Designing a minibinder against bacterial chorismate mutase

This site on bacterial chorismate mutase poses a mixed chemical problem. Acidic side chains and exposed backbone sit right beside hydrophobic patches, so a binder has to cover the greasy parts without stranding polar groups that give up their water. The structures and every effect on binding described here are computed, and none is measured.

Target: MEKVWVRGIRGAVTVSENSKSAICEATKELLLAIVRENEISPEDIISIIFSATPDLNAAFPAEAARQLGWLTVPLLCTTEIPVPGALEKCIRVLVHAYTSRKQEEVRHVYLREAVRLRPDLVSKDHSESG

Starting binder: HGGYNANLSAEERFNMRRELRREMKDFILENKEKFEELAGSYEELARLMFKAFLKTEEAEKFKKVFSEEEIEKLFRFVFYIYSN

A model of the two together, with the target as the first chain:
């Protein structure tokens, strides 16, 4: 019998184009990877908050969760802050879920070009031309 | 849960559900290939394997905690994850 915690799980994925099918497929891929890597199921999920960069407005990313059959999971979609130079065509998620993992053992998931958002890839400051 | 559940607490149900997922994963990985010869579609395969899982000795203790509908929903989730 293991202790149960409430944890936040972060994720992100880039989308090839601004279409309903591409948004939903990328988002499903991200959600499935999150549940697989953290060994949770939809019944363990408290909520999912999605953000999409403004260039992704052909569908709500939350529709992906409904397509997976996660019909009882509370979902909220938001627009990501359009900071100049930030990663484009990107969907981010914050999942709150019950898990037996410690905070440092939670597996945050970054797919496709969103891998550059991983916290463990924090690079030292480098001079930039331009 | 509620504090009135004489069988299991919410934490106990969470741990039982995790254990159930593990049993489902093991069952699917050990048996999928055999059942693929009997099924003509993804949906038929999932249905056949779920019914077979319910008949296993390993599944018996979970039937006291979860309804068949809950077990099927979870099985289909696990099946989808480990069939690709």
């Amino acid at each position: 019998m293991e202790k149960v915690w409430v944890r936040g799980i972060r994720g992100a994925v880039t989308v090839s184009e601004n279409s309903k099918s591409a948004i939903c497929e990328a988002t499903k891929e991200l959600l499935l990877a999150i549940v697989r890597e953290n060994e949770i199921s939809p019944e363990d999920i408290i909520s999912i908050i999605f953000s999409a960069t403004p260039d992704l407005n052909a569908a709500f990313p939350a529709e992906a969760a409904r397509q997976l059959g996660w019909l009882t999971v509370p979902l909220l979609c938001t627009t990501e802050i359009p900071v100049p130079g930030a990663l484009e065509k990107c969907i981010r998620v914050l999942v709150h879920a019950y898990t037996s993992r410690k905070q440092e053992e939670v597996r945050h998931v970054y797919l496709r070009e969103a891998v550059r958002l991983r916290p463990d890839l924090v690079s030292k400051d480098h001079s930039e031309s331009g | 849960h509620g504090g009135y559940n004489a069988n299991l607490s919410a934490e106990e149900r969470f741990n039982m559900r995790r254990e159930l997922r593990r049993e489902m994963k093991d069952f699917i990985l050990e048996n999928k290939e055999k059942f693929e010869e009997l099924a003509g579609s993804y949906e038929e395969l999932a249905r056949l394997m779920f019914k077979a899982f319910l008949k296993t000795e390993e599944a018996e203790k979970f039937k006291k905690v979860f309804s068949e509908e809950e077990i099927e929903k979870l099985f289909r989730f696990v099946f989808y994850i480990y069939s690709n």

Helix 1 of this 84-residue binder runs past the target's N-terminus, Y98 to S100, and the acidic stretch from E39 to D44. Helix 4 lies against the target's L32 to P42. Each design is built on, and compared with, the best so far, which I call the working design. Mutations are always in the binder.

E11D+E12D+R21G is predicted to bind far more loosely than the start. Binder E11 had hydrogen-bonded to the backbone of target V4, E12 rested on M1, and R21 engaged E39, I40, S41 and D44. No reliable pose remains. The aspartates have less reach and glycine removes a salt bridge while weakening the helix, so any of them could contribute.

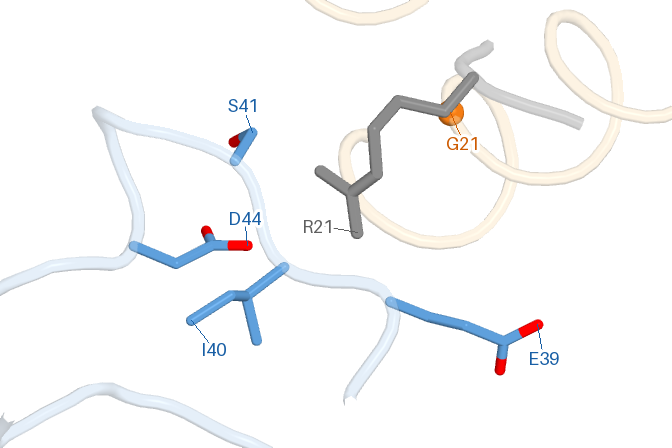
R21G near target E39, I40, S41 and D44, with the old side chain gray, the new one orange and target residues blue. Each close-up shows one of several predicted models, with close polar atoms joined by dashes; some don't hold up in repeat predictions, and the text doesn't count them.

With R18K+K61P+L74R in place, the binder outperforms the start in prediction and becomes the working design. K18 keeps the salt bridge to target E2 and the hydrogen bond to S100. Where L74 only grazed S41 and E43, R74 forms a salt bridge with E43, though binder R17 stops touching that residue. P61 makes no lasting contact. The new charge pair is a plausible cause, but it is not isolated.

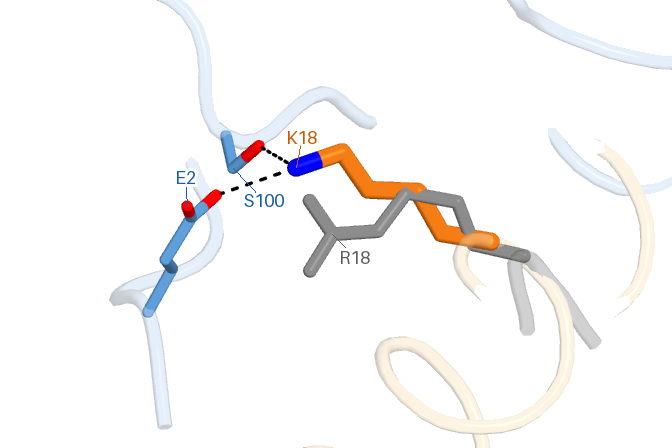
R18K beside target E2 and S100.

E12D+F14L+R21K+Y82F comes out far worse in the model, with no dependable pose. Binder F14 had packed against target V4, Y98 and T99, and Y82 against R36. Leucine covers less surface than a ring, and lysine keeps R21's charge but offers fewer hydrogen-bonding options. Several conservative changes may add up.

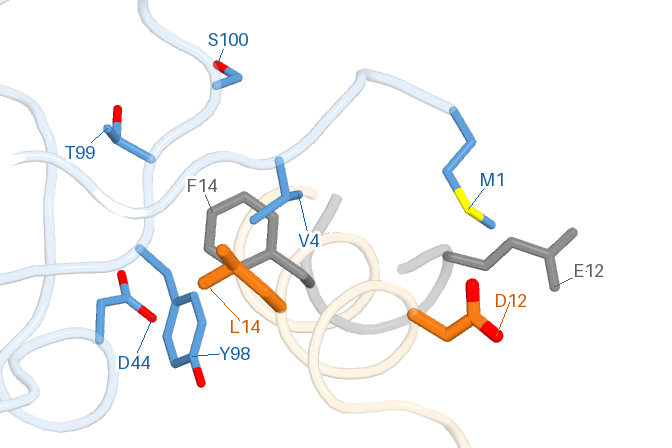
F14L and E12D with target M1, V4, D44 and Y98 to S100.

E11Y+F77I+Y80F+Y82F is expected to make binding far inferior, and the model cannot place the binder with confidence. Besides replacing the partner of target V4, it alters three helix 4 aromatics: F77 on target V35, S41 and P42, Y80 on L32 and L68, and Y82 on R36. Staying hydrophobic evidently does not guarantee a fit.

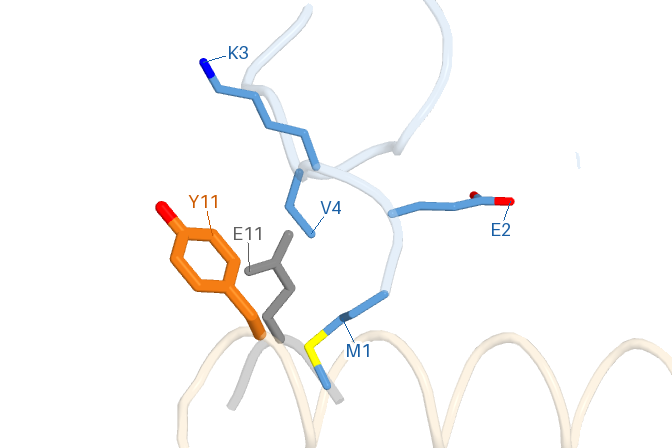
E11Y beside target M1 to V4.

Judged against the working design, E11L+N15Y+Y82F greatly diminishes predicted binding and leaves no trustworthy pose. Binder E11 and N15 had hydrogen-bonded to the backbone of target V4 and E2. Leucine has no polar group for that job, and tyrosine's sits much farther out, which may explain the loss, although Y82F is present too.

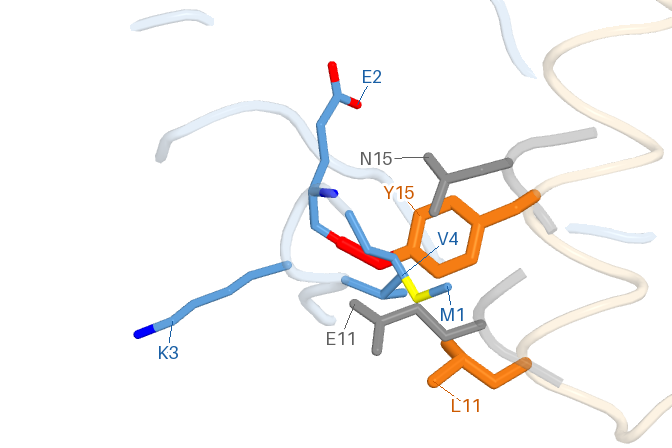
N15Y and E11L beside target M1 to V4.

E12N+F14K+K18L+F77K likely binds far more loosely, with no convincing pose computed. It puts charges where two binder rings covered target V4 and Y98, and V35 and P42, and removes the lysine paired with E2. The target's acidity probably cannot make up for positive charge placed on its hydrophobic patches.

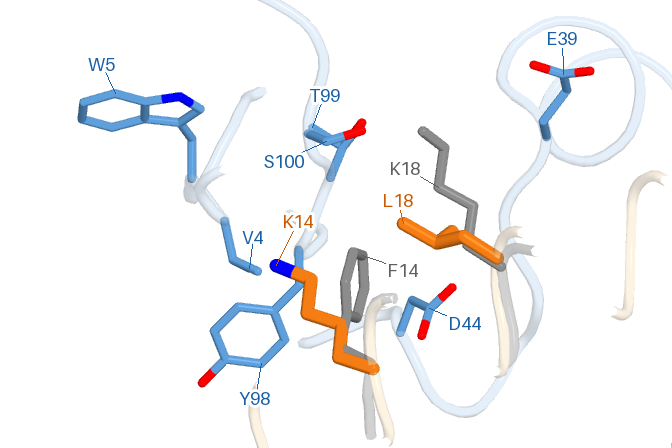
F14K and K18L, laid onto the earlier design's pose, near target V4, E39, D44 and Y98 to S100.

Carrying E12F+F14M+N15H, the binder underperforms in the model. M14 still covers target V4 and Y98 but misses T99, while F12 and H15 make no stable contact. Binder E11 also stops packing on V4, and R21 loses its hydrogen bond to the E39 backbone. Helix 1 appears to loosen its hold on the N-terminus.

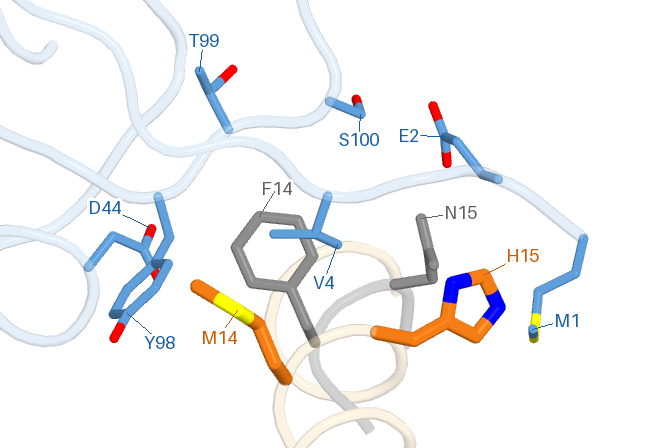
F14M and N15H with target M1, E2, V4, D44 and Y98 to S100.

F14L+N15R+K18Y+Y80L is computed to be worse. Binder R15 keeps the hydrogen bond to the target E2 backbone and packs more widely, and R22 picks up a salt bridge to E2 as Y18 gives one up. However, L14 misses T99, Y18 merely leans on S100, and L80 leaves L32 and L68. The gains apparently fail to repay those losses.

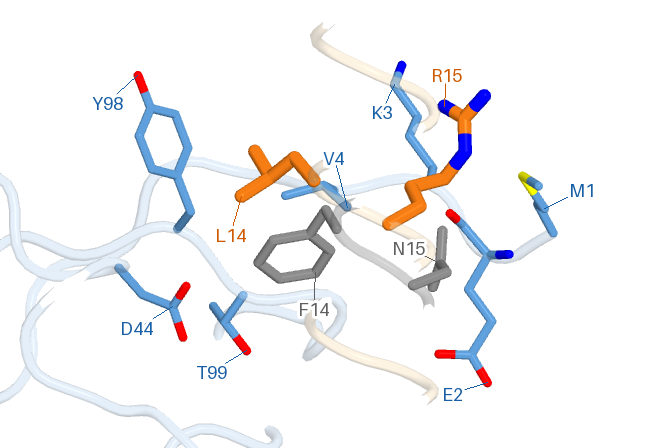
F14L and N15R with target M1 to V4, D44, Y98 and T99.

E11H+E12S+R21E should make the binder inferior to the working design. H11 packs against target M1 and V4 without the backbone hydrogen bond, and S12 hardly reaches M1. E21 puts a negative charge beside target E43 and D44, where repulsion is likely. Binder K18 swings over to D44 and E39, abandoning E2 and S100.

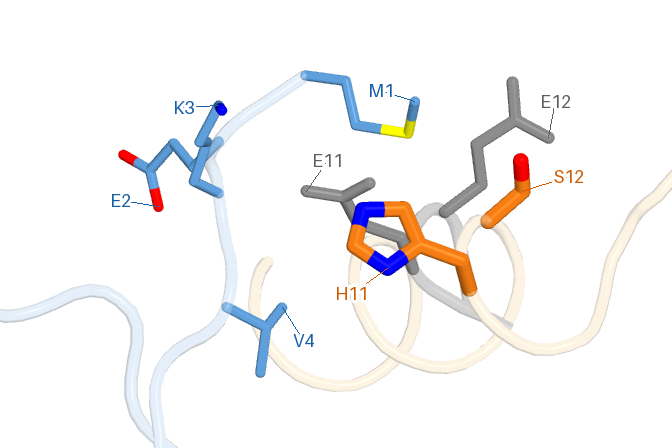
E11H and E12S beside target M1 to V4.

E11L+E12H+N15L sharply reduces predicted binding, and no credible pose emerges. All three binder positions touched the target's N-terminus, and the leucines remove both hydrogen bonds to its backbone. I suspect that this stretch needs a polar partner as well as cover.

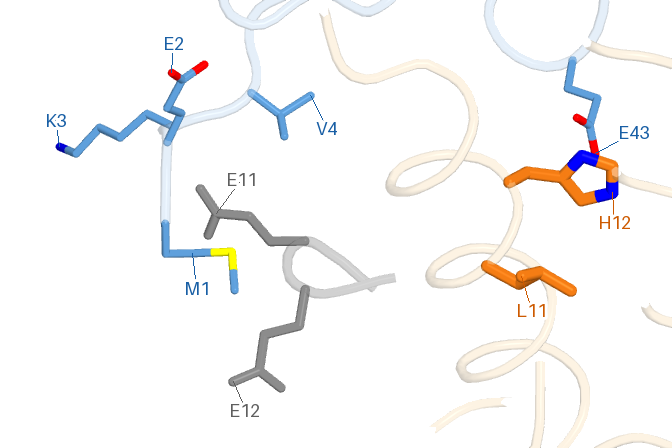
E12H and E11L, laid onto the earlier design's pose, near target M1 to V4 and E43.

L38E+R47Q+V65I+I81V is predicted to bind more tightly and is carried forward as the working design. Binder I81 packed on target R36, whereas V81 touches both V35 and R36, perhaps because the smaller side chain seats more closely. The other three positions have no persistent target contact before or after, so the contacts cannot reveal their share of the gain.

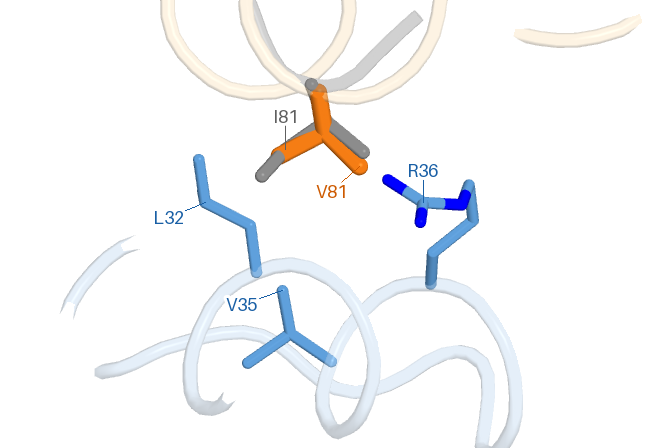
I81V beside target L32, V35 and R36.

With E11L+E12N+N15G, the modelled binder falls behind the working design. All three positions lose their hold on target M1, E2 and V4, including both backbone hydrogen bonds, and binder F14 comes off D44. A pose survives, so these contacts seem helpful without being strictly required for docking.

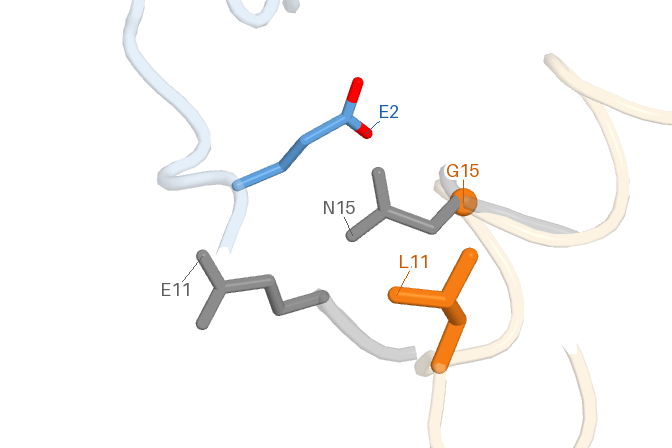
E11L and N15G near target E2, with the old binder laid onto the new pose.

N15H+K55G+S83T is better in prediction and becomes the working design. Binder H15 keeps the hydrogen bond to the target E2 backbone and extends its packing from M1 to E2 and V4. The backbone of V81 gains a hydrogen bond to target R36, while E11 loses its own to V4. G55 and T83 have no regular target contact. Histidine may suit this spot as a polar ring, but it made no stable contact alongside E12F+F14M, so context seems to matter.

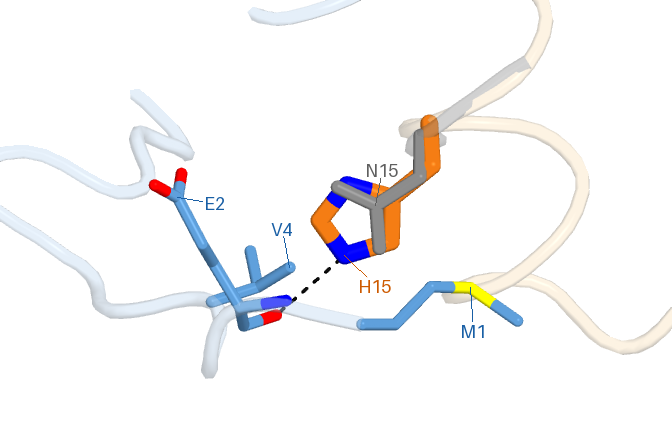
N15H beside target M1, E2 and V4.

F14L+R17I+K18Y+R21E is expected to leave binding far inferior, and no reliable pose is found. Binder R17 and R21 had formed salt bridges with target D44, and K18 with E2. Losing all three, adding an acid and shrinking F14 plausibly undoes both the charge matching and the packing of helix 1.

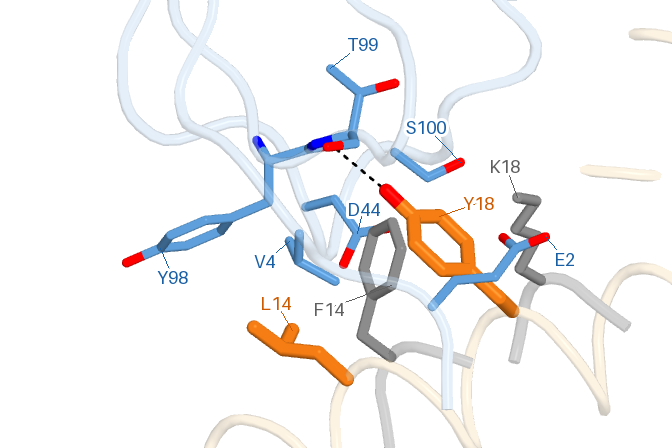
F14L and K18Y with target E2, V4, D44 and Y98 to S100.

Against the working design, Y4L+S67T+Y80L confers weaker predicted binding. Binder positions 4 and 67 stay clear of the target, and L80 still touches target L32. Yet V81 loses V35 and its hydrogen bond to R36, and R21 shifts its packing from S41 to E39. The tyrosine at 80 may help seat helix 4.

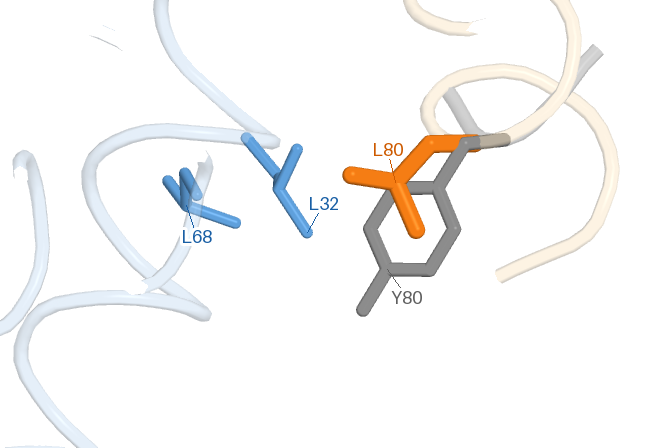
Y80L near target L32 and L68.

E12P+H15F+F77L is computed to bind far more loosely. Binder P12 loses target M1 and may distort the helix. F15 packs on E2 and V4 but cannot form histidine's hydrogen bond, and L77 retains only P42, dropping V35 and S41.

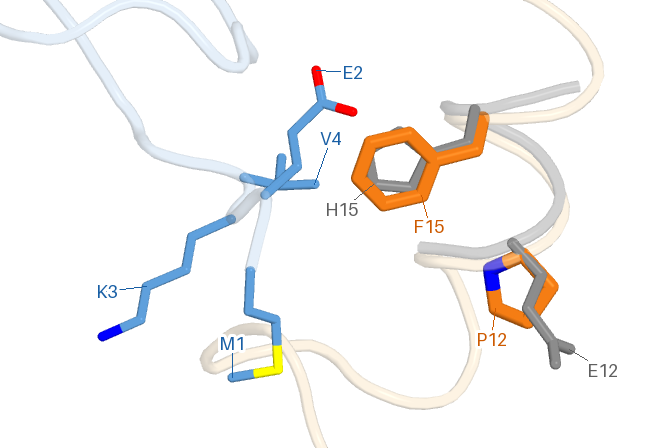
H15F and E12P beside target M1 to V4.

The best design overall combines R18K+K61P+L74R, L38E+R47Q+V65I+I81V and N15H+K55G+S83T. It is predicted to bind far better than the start, with a confidently modelled interface that also pairs binder K25 with target E39.

Final binder: HGGYNANLSAEERFHMRKELRREMKDFILENKEKFEEEAGSYEELAQLMFKAFLGTEEAEPFKKIFSEEEIEKRFRFVFYVYTN

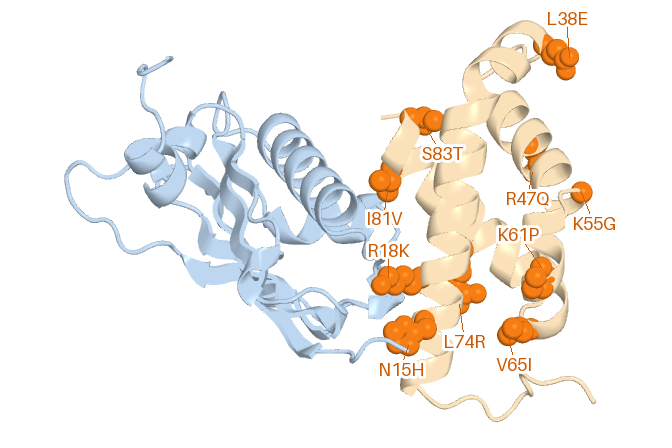
The whole final complex, with the target pale blue, the binder pale orange and side chains that differ from the start as orange spheres.

Since no mutation is tested alone, what this target wants has to be inferred from combinations. The predictions favor positive side chains facing its acids: binder R17 and R21 at D44, K18 at E2, K25 at E39 and R74 at E43. They favor aromatic rings on the hydrophobic patches, with F14 over target V4, Y98 and T99, F77 over V35 and P42, and Y80 on L32, while V81 and Y82 sit against R36. At the target's N-terminus they favor keeping binder E11 and E12, with a residue at 15, such as histidine, that both packs and hydrogen-bonds to the backbone. They disfavor designs that put an acid at 21, shrink or charge those rings, or make positions 11 and 15 purely hydrophobic.